The target is a HicB-like antitoxin domain protein from Hyphomicrobiales. The site in question spans a set of strands, their adjoining loops and neighbouring helices, and the binder is a 115-residue nanobody. Nothing here comes from a binding experiment: structures and outcomes alike are computed.

Target sequence: MPFAHAVLHEENGAFGISFPDFPGCITGADSEEEAIRKADEVLTFHVGGMLEDGEVLPVRRSLRELLADPETREALSDGVLFLARYELPRKSIRINISMDETLIEAIDRAAEHANQSRSGFLADAARQRIRDLLKAE

Starting nanobody: QVQLQESGGGLVQAGGSLRLSCAASGSIYTRNAYTWYRQAPGKQREWVATMAYYGYIDYASSVEGRFTLSRDNAKNTVYLQMNSLKPEDTAVYYCNLYQGNRFYWGQGTQVTVSS

Folding the sequences together gives this model.
Amino acid sequence: MPFAHAVLHEENGAFGISFPDFPGCITGADSEEEAIRKADEVLTFHVGGMLEDGEVLPVRRSLRELLADPETREALSDGVLFLARYELPRKSIRINISMDETLIEAIDRAAEHANQSRSGFLADAARQRIRDLLKAE
Amino acid sequence: QVQLQESGGGLVQAGGSLRLSCAASGSIYTRNAYTWYRQAPGKQREWVATMAYYGYIDYASSVEGRFTLSRDNAKNTVYLQMNSLKPEDTAVYYCNLYQGNRFYWGQGTQVTVSS
Repeated sequence: MPFAHAVLHEENGAFGISFPDFPGCITGADSEEEAIRKADEVLTFHVGGMLEDGEVLPVRRSLRELLADPETREALSDGVLFLARYELPRKSIRINISMDETLIEAIDRAAEHANQSRSGFLADAARQRIRDLLKAE
Repeated sequence: QVQLQESGGGLVQAGGSLRLSCAASGSIYTRNAYTWYRQAPGKQREWVATMAYYGYIDYASSVEGRFTLSRDNAKNTVYLQMNSLKPEDTAVYYCNLYQGNRFYWGQGTQVTVSS
């Protein structure tokens, strides 16, 4: 698993993690231990988002390179450096599913209207449903 | 320079709702993240919720299910919808913006929940 440098920081009792090589990747926590435990999850999510958008992953700087950067040295004056790991998205695999014939016909018509393949339409629908469940109260 | 302005605080009865706003102005980067913190008198600041760039959202266990983050990128504004408020939610709520390896803080907005 690839890894990246993370900075654990505290401000007036609140904790957070930032990733100098991954702009916009951050999370907070109520404790140091919780922050460190969440680091891999938040980084994996961010990397997944970058790859979905077709972005190239940043060059992960060495410790020496990070310490040569004045902004990173400033962040480390108030924080603690550690390593977090992330998972790359898995390759597409073929799966077999069974569905009602009438539903399949409706899916194919909708996919054609949206200029998508059957599998592309289903993947998008599944992603949307997963996002909806994660936002549900 | 970056400035943050929180608004929407006030006095509300327990069980009520408030919507906080955090408007960011200045040089706002595309890749950024917003976090809400709160601090009650005599207590340490505590983390409430974070929204990171790719839509990663996480909540403190004490507010999960009651508070909801959202954002309007066109206005550089993040919102905290606070429902089912309890007296223990009474605090000054601070907005924090992370961008460019720097943290920017607002001045805070007071939320008071009466029993």

Residues are numbered sequentially along each chain, without an antibody numbering scheme. Each step changes the template, meaning the best nanobody so far, and is compared with it.

## Step 1: CDR1 and CDR3

What does p.Arg31Lys + p.Ala33Gly + p.Gly100Arg + p.Phe103Tyr do to the starting design? The combination is predicted to be advantageous and becomes the template. Lys31 preserves the salt bridge to target Glu55, and Arg100 adds one to target Glu71, which glycine only grazed. Gly33 and Tyr103 both give up packing against target Ile26, though Tyr103 still meets target His9. The new charge pair is a plausible source of the gain, but it is not tested alone.

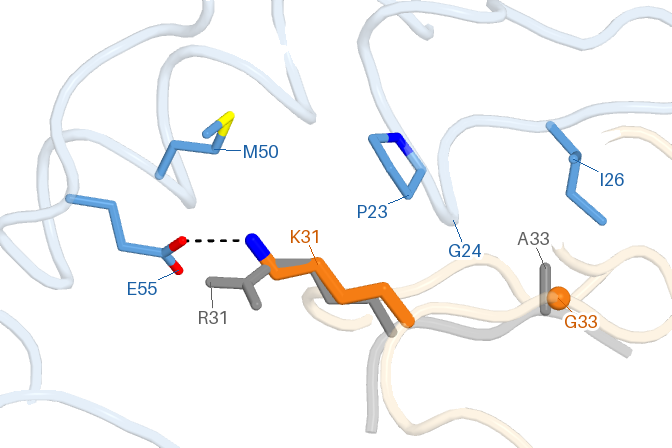
The changes p.Arg31Lys + p.Ala33Gly near target Pro23, Ile26 and Glu55, with old side chains gray, new ones orange and target residues blue. Only one of the repeated predictions is pictured each time, with dashes for its possible hydrogen bonds; a bond that most other predictions lack is treated as absent in the text.

## Step 2: CDR2 and CDR3

How does p.Tyr54Leu + p.Asp58Trp + p.Arg102Ile + p.Tyr103Gln fare? The modelled interaction gets weaker, so the template stands. Leu54 cannot make tyrosine's hydrogen bond to target Glu55. The salt bridges from binder Asp58 to target Lys38 and binder Arg102 to target Glu74 vanish, and Gln103 only brushes target His9. Trp58 finds new packing around target Val42 and Phe45, apparently too little to compensate.

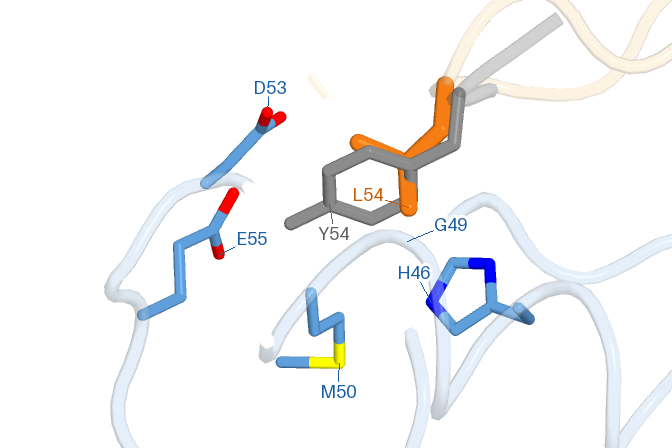
The change p.Tyr54Leu beside target His46, Gly49, Met50 and Glu55.

## Step 3: A CDR2 glycine

Does p.Gly55Ser matter on its own? It is predicted to be tolerated, with essentially no change, and is not carried forward. Glycine and serine both make only glancing contact with target Phe45, which suggests that a small side chain has little to do here.

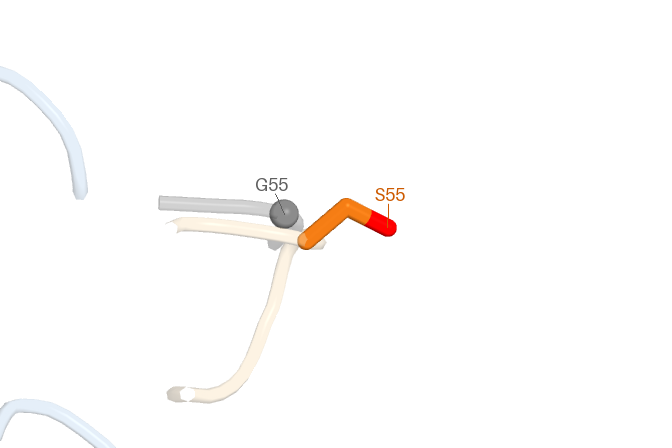
The change p.Gly55Ser, with no target residue near enough to be drawn.

## Step 4: Along CDR2, with position 101

What follows from p.Thr50Gln + p.Tyr53Val + p.Tyr54Leu + p.Asn101Glu? The predicted effect is strongly negative, and the set is dropped. Gln50 and Glu101 gain hydrogen bonds to target Thr27 and Thr72 respectively, while Val53 retains the backbone pairing with target Gly24. Leu54 again loses the bond to target Glu55, and Glu101 brings its negative charge against target Glu71. Both could hurt, though the contacts do not clearly explain so large a fall.

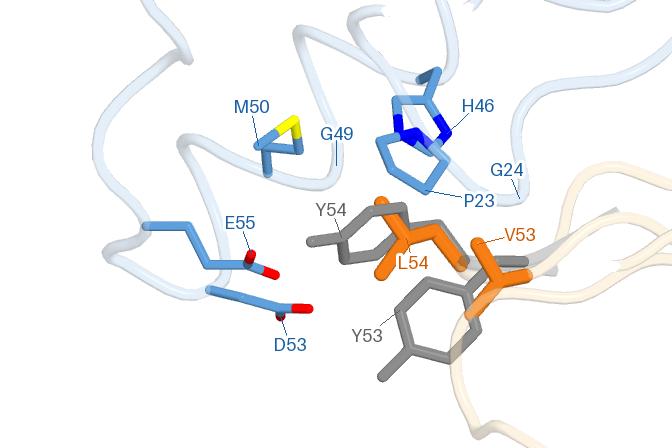
The changes p.Tyr54Leu + p.Tyr53Val near target Gly24, His46, Met50 and Glu55.

## Step 5: All three loops

Where does p.Asn32Thr + p.Ala52Glu + p.Tyr56Ile + p.Tyr98Trp lead? It is predicted to diminish binding sharply and is set aside. Ile56 holds on to target Phe45 and reaches Arg131, but leaves Val42. Trp98 loses tyrosine's hydrogen bond to target Ser18, and Thr32 remains peripheral. Glu52 bonds to target His46, yet places a charge against the nonpolar target Ile26, which may be costly.

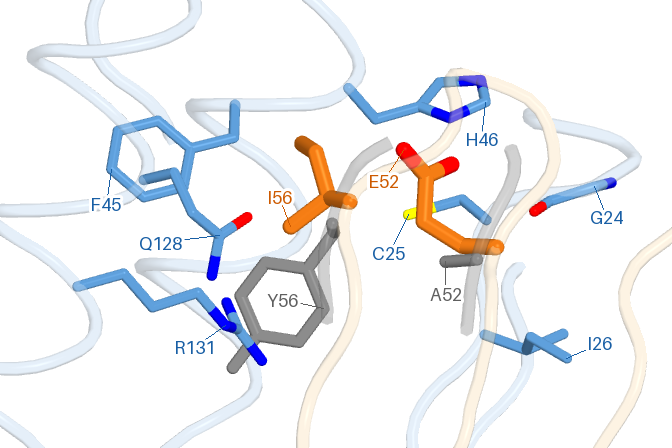
The changes p.Tyr56Ile + p.Ala52Glu near target Ile26, Phe45, His46 and Arg131.

## Step 6: Positions 32, 34 and 100

And p.Asn32Gly + p.Tyr34Phe + p.Arg100Val? This variant is inferior by the score, leaving the template unchanged. Binder positions 32 and 34 hardly meet the target before or after. Val100 cannot form arginine's salt bridge to target Glu71, the likeliest cause, although binder Lys31 also slips off target Pro23.

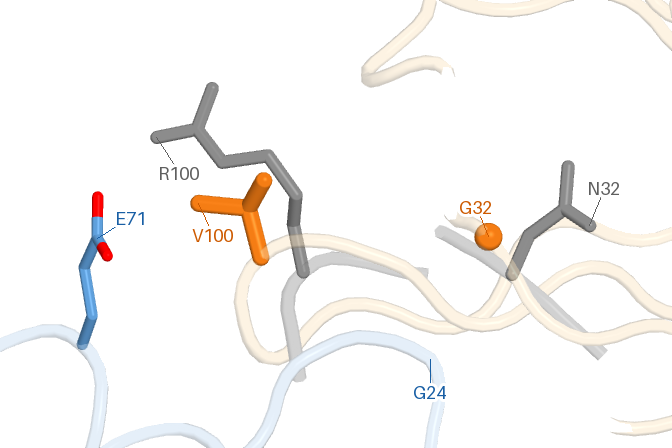
The changes p.Arg100Val + p.Asn32Gly with target Glu71 and Gly24.

## Step 7: Positions 55, 58, 98 and 103

What comes of p.Gly55Leu + p.Asp58Lys + p.Tyr98Glu + p.Tyr103Asp? The set is predicted to be severely damaging and is discarded. The nanobody can no longer be placed reliably, so only the old contacts offer clues. Lys58 would face target Lys38 with a like charge, and acids replace the rings that rested on target Ile26 and His9. Leu55 also adds bulk near target Phe45.

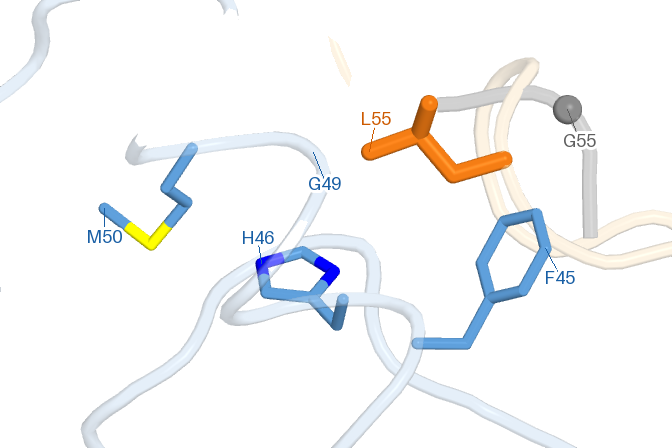
The change p.Gly55Leu, laid onto the template's pose, near target Phe45, His46 and Met50.

## Step 8: Positions 31, 56, 101 and 103

How does the interface respond to p.Lys31Glu + p.Tyr56Ser + p.Asn101Ser + p.Tyr103Leu? The modelled interaction gets much weaker, and the template stays. Glu31 turns the salt bridge with target Glu55 into a meeting of like charges, and the short Ser56 loses target Val42. These seem likelier causes than Ser101, which leans on target Glu71, or Leu103, which still touches target His9.

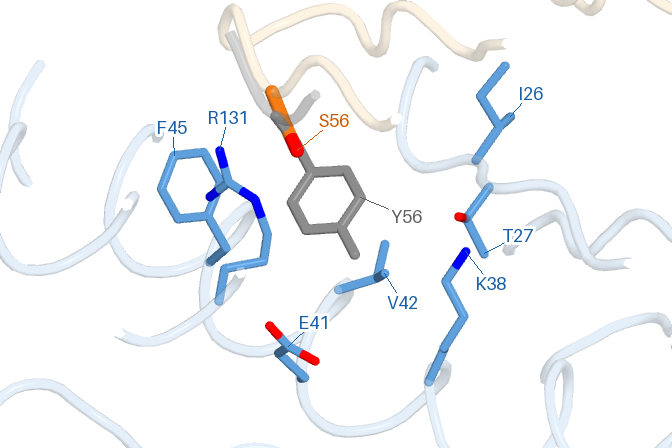
The change p.Tyr56Ser near target Thr27, Val42 and Phe45.

## Step 9: Positions 54, 58 and 103

What about p.Tyr54Asp + p.Asp58Pro + p.Tyr103Ser? It is far inferior by the score and goes no further. No dependable binding arrangement emerges. Judging from the template, Asp54 would sit near the acidic target Asp53 and Glu55, Pro58 would forfeit the salt bridge to target Lys38, and Ser103 would offer target His9 little surface.

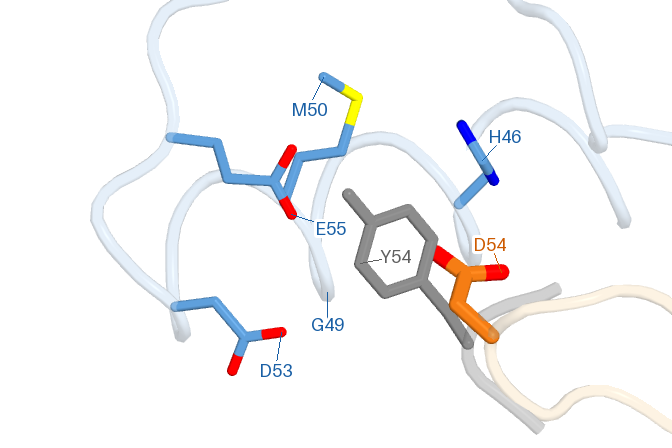
The change p.Tyr54Asp near target His46, Asp53 and Glu55.

## Step 10: Positions 50, 54 and 98

What is the effect of p.Thr50Ile + p.Tyr54Glu + p.Tyr98Phe? The predicted effect is negative, so none is kept. Much of the packing survives, but each change removes a hydroxyl and its hydrogen bond: to the backbone of target Gly28, to Glu55 and to Ser18, respectively. Glu54 also sits close to target Asp53 and Glu55, where repulsion probably adds to the cost.

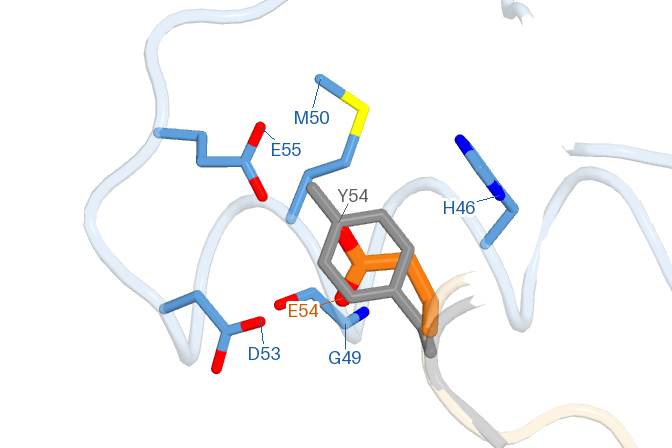
The change p.Tyr54Glu near target Met50, Asp53 and Glu55.

## Step 11: A CDR2 tyrosine

What does p.Tyr53Thr do alone? It is predicted to boost binding and gives the new template. Thr53 keeps the backbone pairing with target Gly24 and adds hydrogen bonds to that residue's backbone and to target His46. Binder Tyr56 also gains a bond to target Thr27. A hydroxyl close to the main chain seems to suit this spot; the similarly shaped valine of step 4 makes neither of threonine's extra bonds.

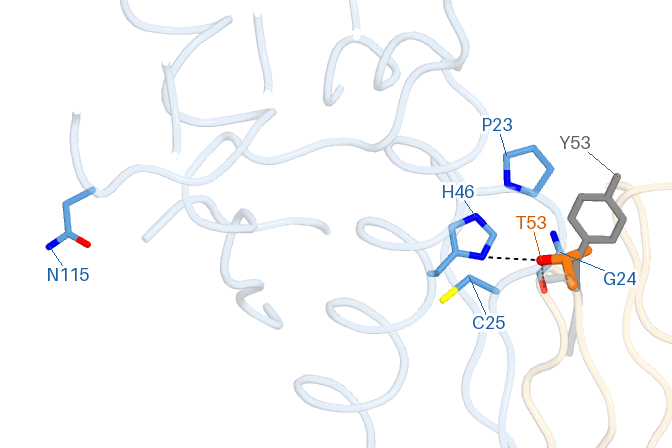
The change p.Tyr53Thr near target Gly24, Cys25 and His46.

## Step 12: Positions 33, 56, 102 and 103

How does p.Gly33Val + p.Tyr56Val + p.Arg102Ser + p.Tyr103Gly compare? It is predicted to be highly damaging and is not adopted. The modelled placement becomes too uncertain to read. The changes remove the tyrosine covering target Thr27, Val42 and Phe45, the arginine paired with target Glu74, and the ring against target His9. Val33 adds bulk near target Ile26, but the blame cannot be divided.

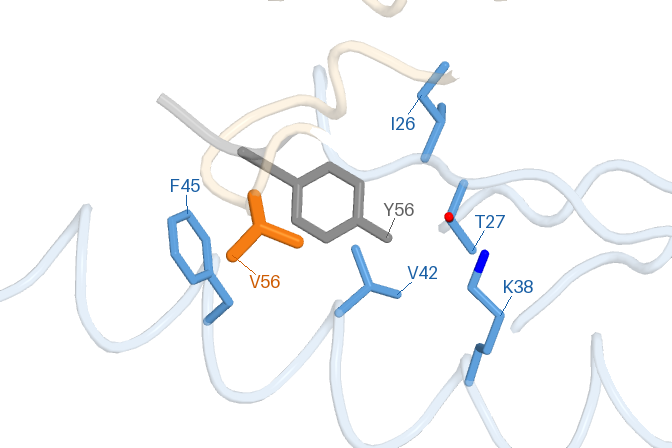
The change p.Tyr56Val, laid onto the template's pose, near target Thr27, Val42 and Phe45.

## Step 13: Positions 31, 58 and 98

Does p.Lys31Arg + p.Asp58Glu + p.Tyr98Ser shift the balance? The set is predicted to be tolerated, about level with the template, which remains in place. Arg31 and Glu58 preserve their salt bridges to target Glu55 and Lys38, suggesting that charge matters more than exact length. Ser98 loses target Ser18 but still contacts Ile26, and gains and losses elsewhere may offset each other.

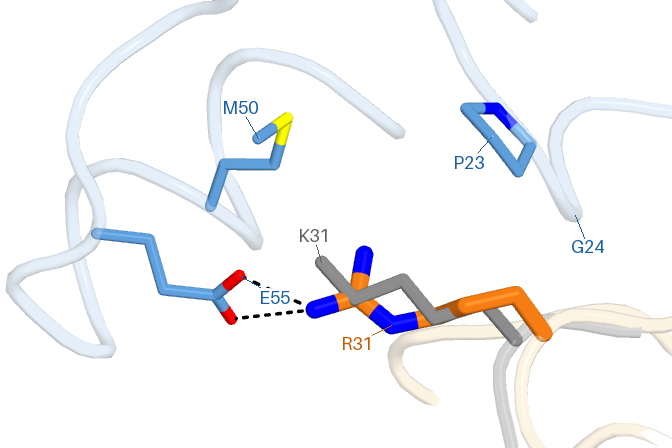
The change p.Lys31Arg near target Pro23 and Glu55.

## Step 14: Positions 54, 98 and 101

What happens with p.Tyr54His + p.Tyr98His + p.Asn101Gly? The modelled interaction gets stronger, and this becomes the template. His54 leaves target His46 but maintains the hydrogen bond to target Glu55. His98 lies against target Ser18 and Ile26 without tyrosine's hydrogen bond. Gly101 withdraws from target Glu71 while binder Arg100 settles against it, perhaps having more room. No single change can be credited.

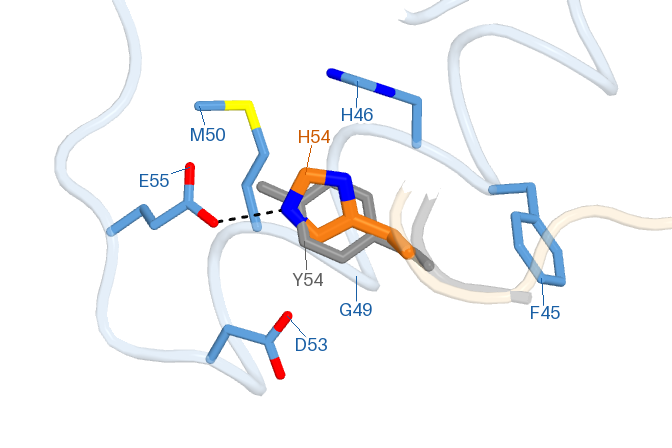
The change p.Tyr54His near target Gly49, Met50, Asp53 and Glu55.

## Step 15: Positions 54, 100 and 101

What does p.His54Ile + p.Arg100Tyr + p.Gly101Ser bring? It is predicted to diminish binding, so the template holds. Ile54 loses the hydrogen bond to target Glu55, along with contact to Met50 and Asp53. Tyr100 touches target Glu71 but cannot pair with its charge, and a new hydrogen bond from Ser101 to that glutamate apparently fails to make up the difference.

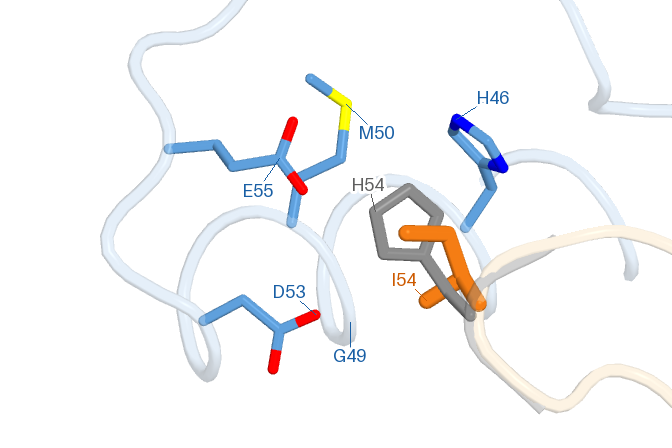
The change p.His54Ile near target His46, Gly49, Met50 and Glu55.

## What this target wants

The best design overall comes from step 14 and carries the changes of steps 1, 11 and 14. It is far superior to the start by the score, and its interface is predicted with confidence.

Final nanobody: QVQLQESGGGLVQAGGSLRLSCAASGSIYTKNGYTWYRQAPGKQREWVATMATHGYIDYASSVEGRFTLSRDNAKNTVYLQMNSLKPEDTAVYYCNLHQRGRYYWGQGTQVTVSS

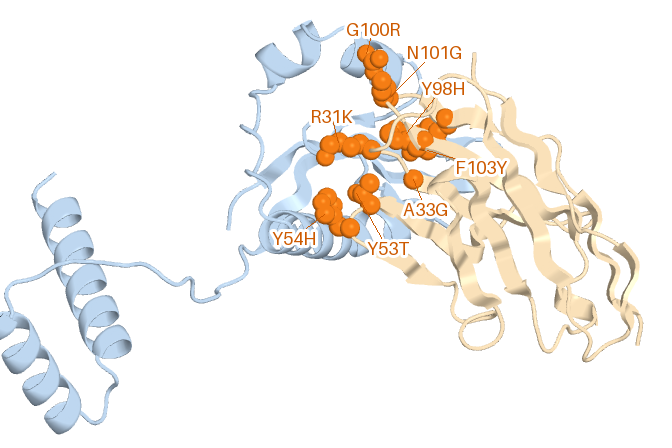
The whole final complex, with the target pale blue, the binder pale orange and side chains that differ from the start as orange spheres.

The predictions favor complementary charges: lysine or arginine at binder position 31 for target Glu55, arginines at 100 and 102 for target Glu71 and Glu74, and an acid at 58 for target Lys38.

In CDR2 they favor threonine at 53, bonding to target Gly24 and His46, and histidine or tyrosine at 54, bonding to target Glu55. They also favor keeping Thr50 against target Ile26, Thr27 and Gly28, and Tyr56 across target Thr27, Val42 and Phe45. In CDR3, an aromatic ring at 103 appears to suit target His9, while position 98 is more permissive. Framework residues Tyr37, Arg45, Trp47 and Trp105 also contact the target, though no step varies them.

The changes to avoid are acids at binder positions 31 and 54, aliphatic residues at 54, loss of the charge pairs, and smaller side chains at 56 or 103. Most of this advice is inferred from grouped changes; only threonine at 53 has a predicted benefit shown in isolation.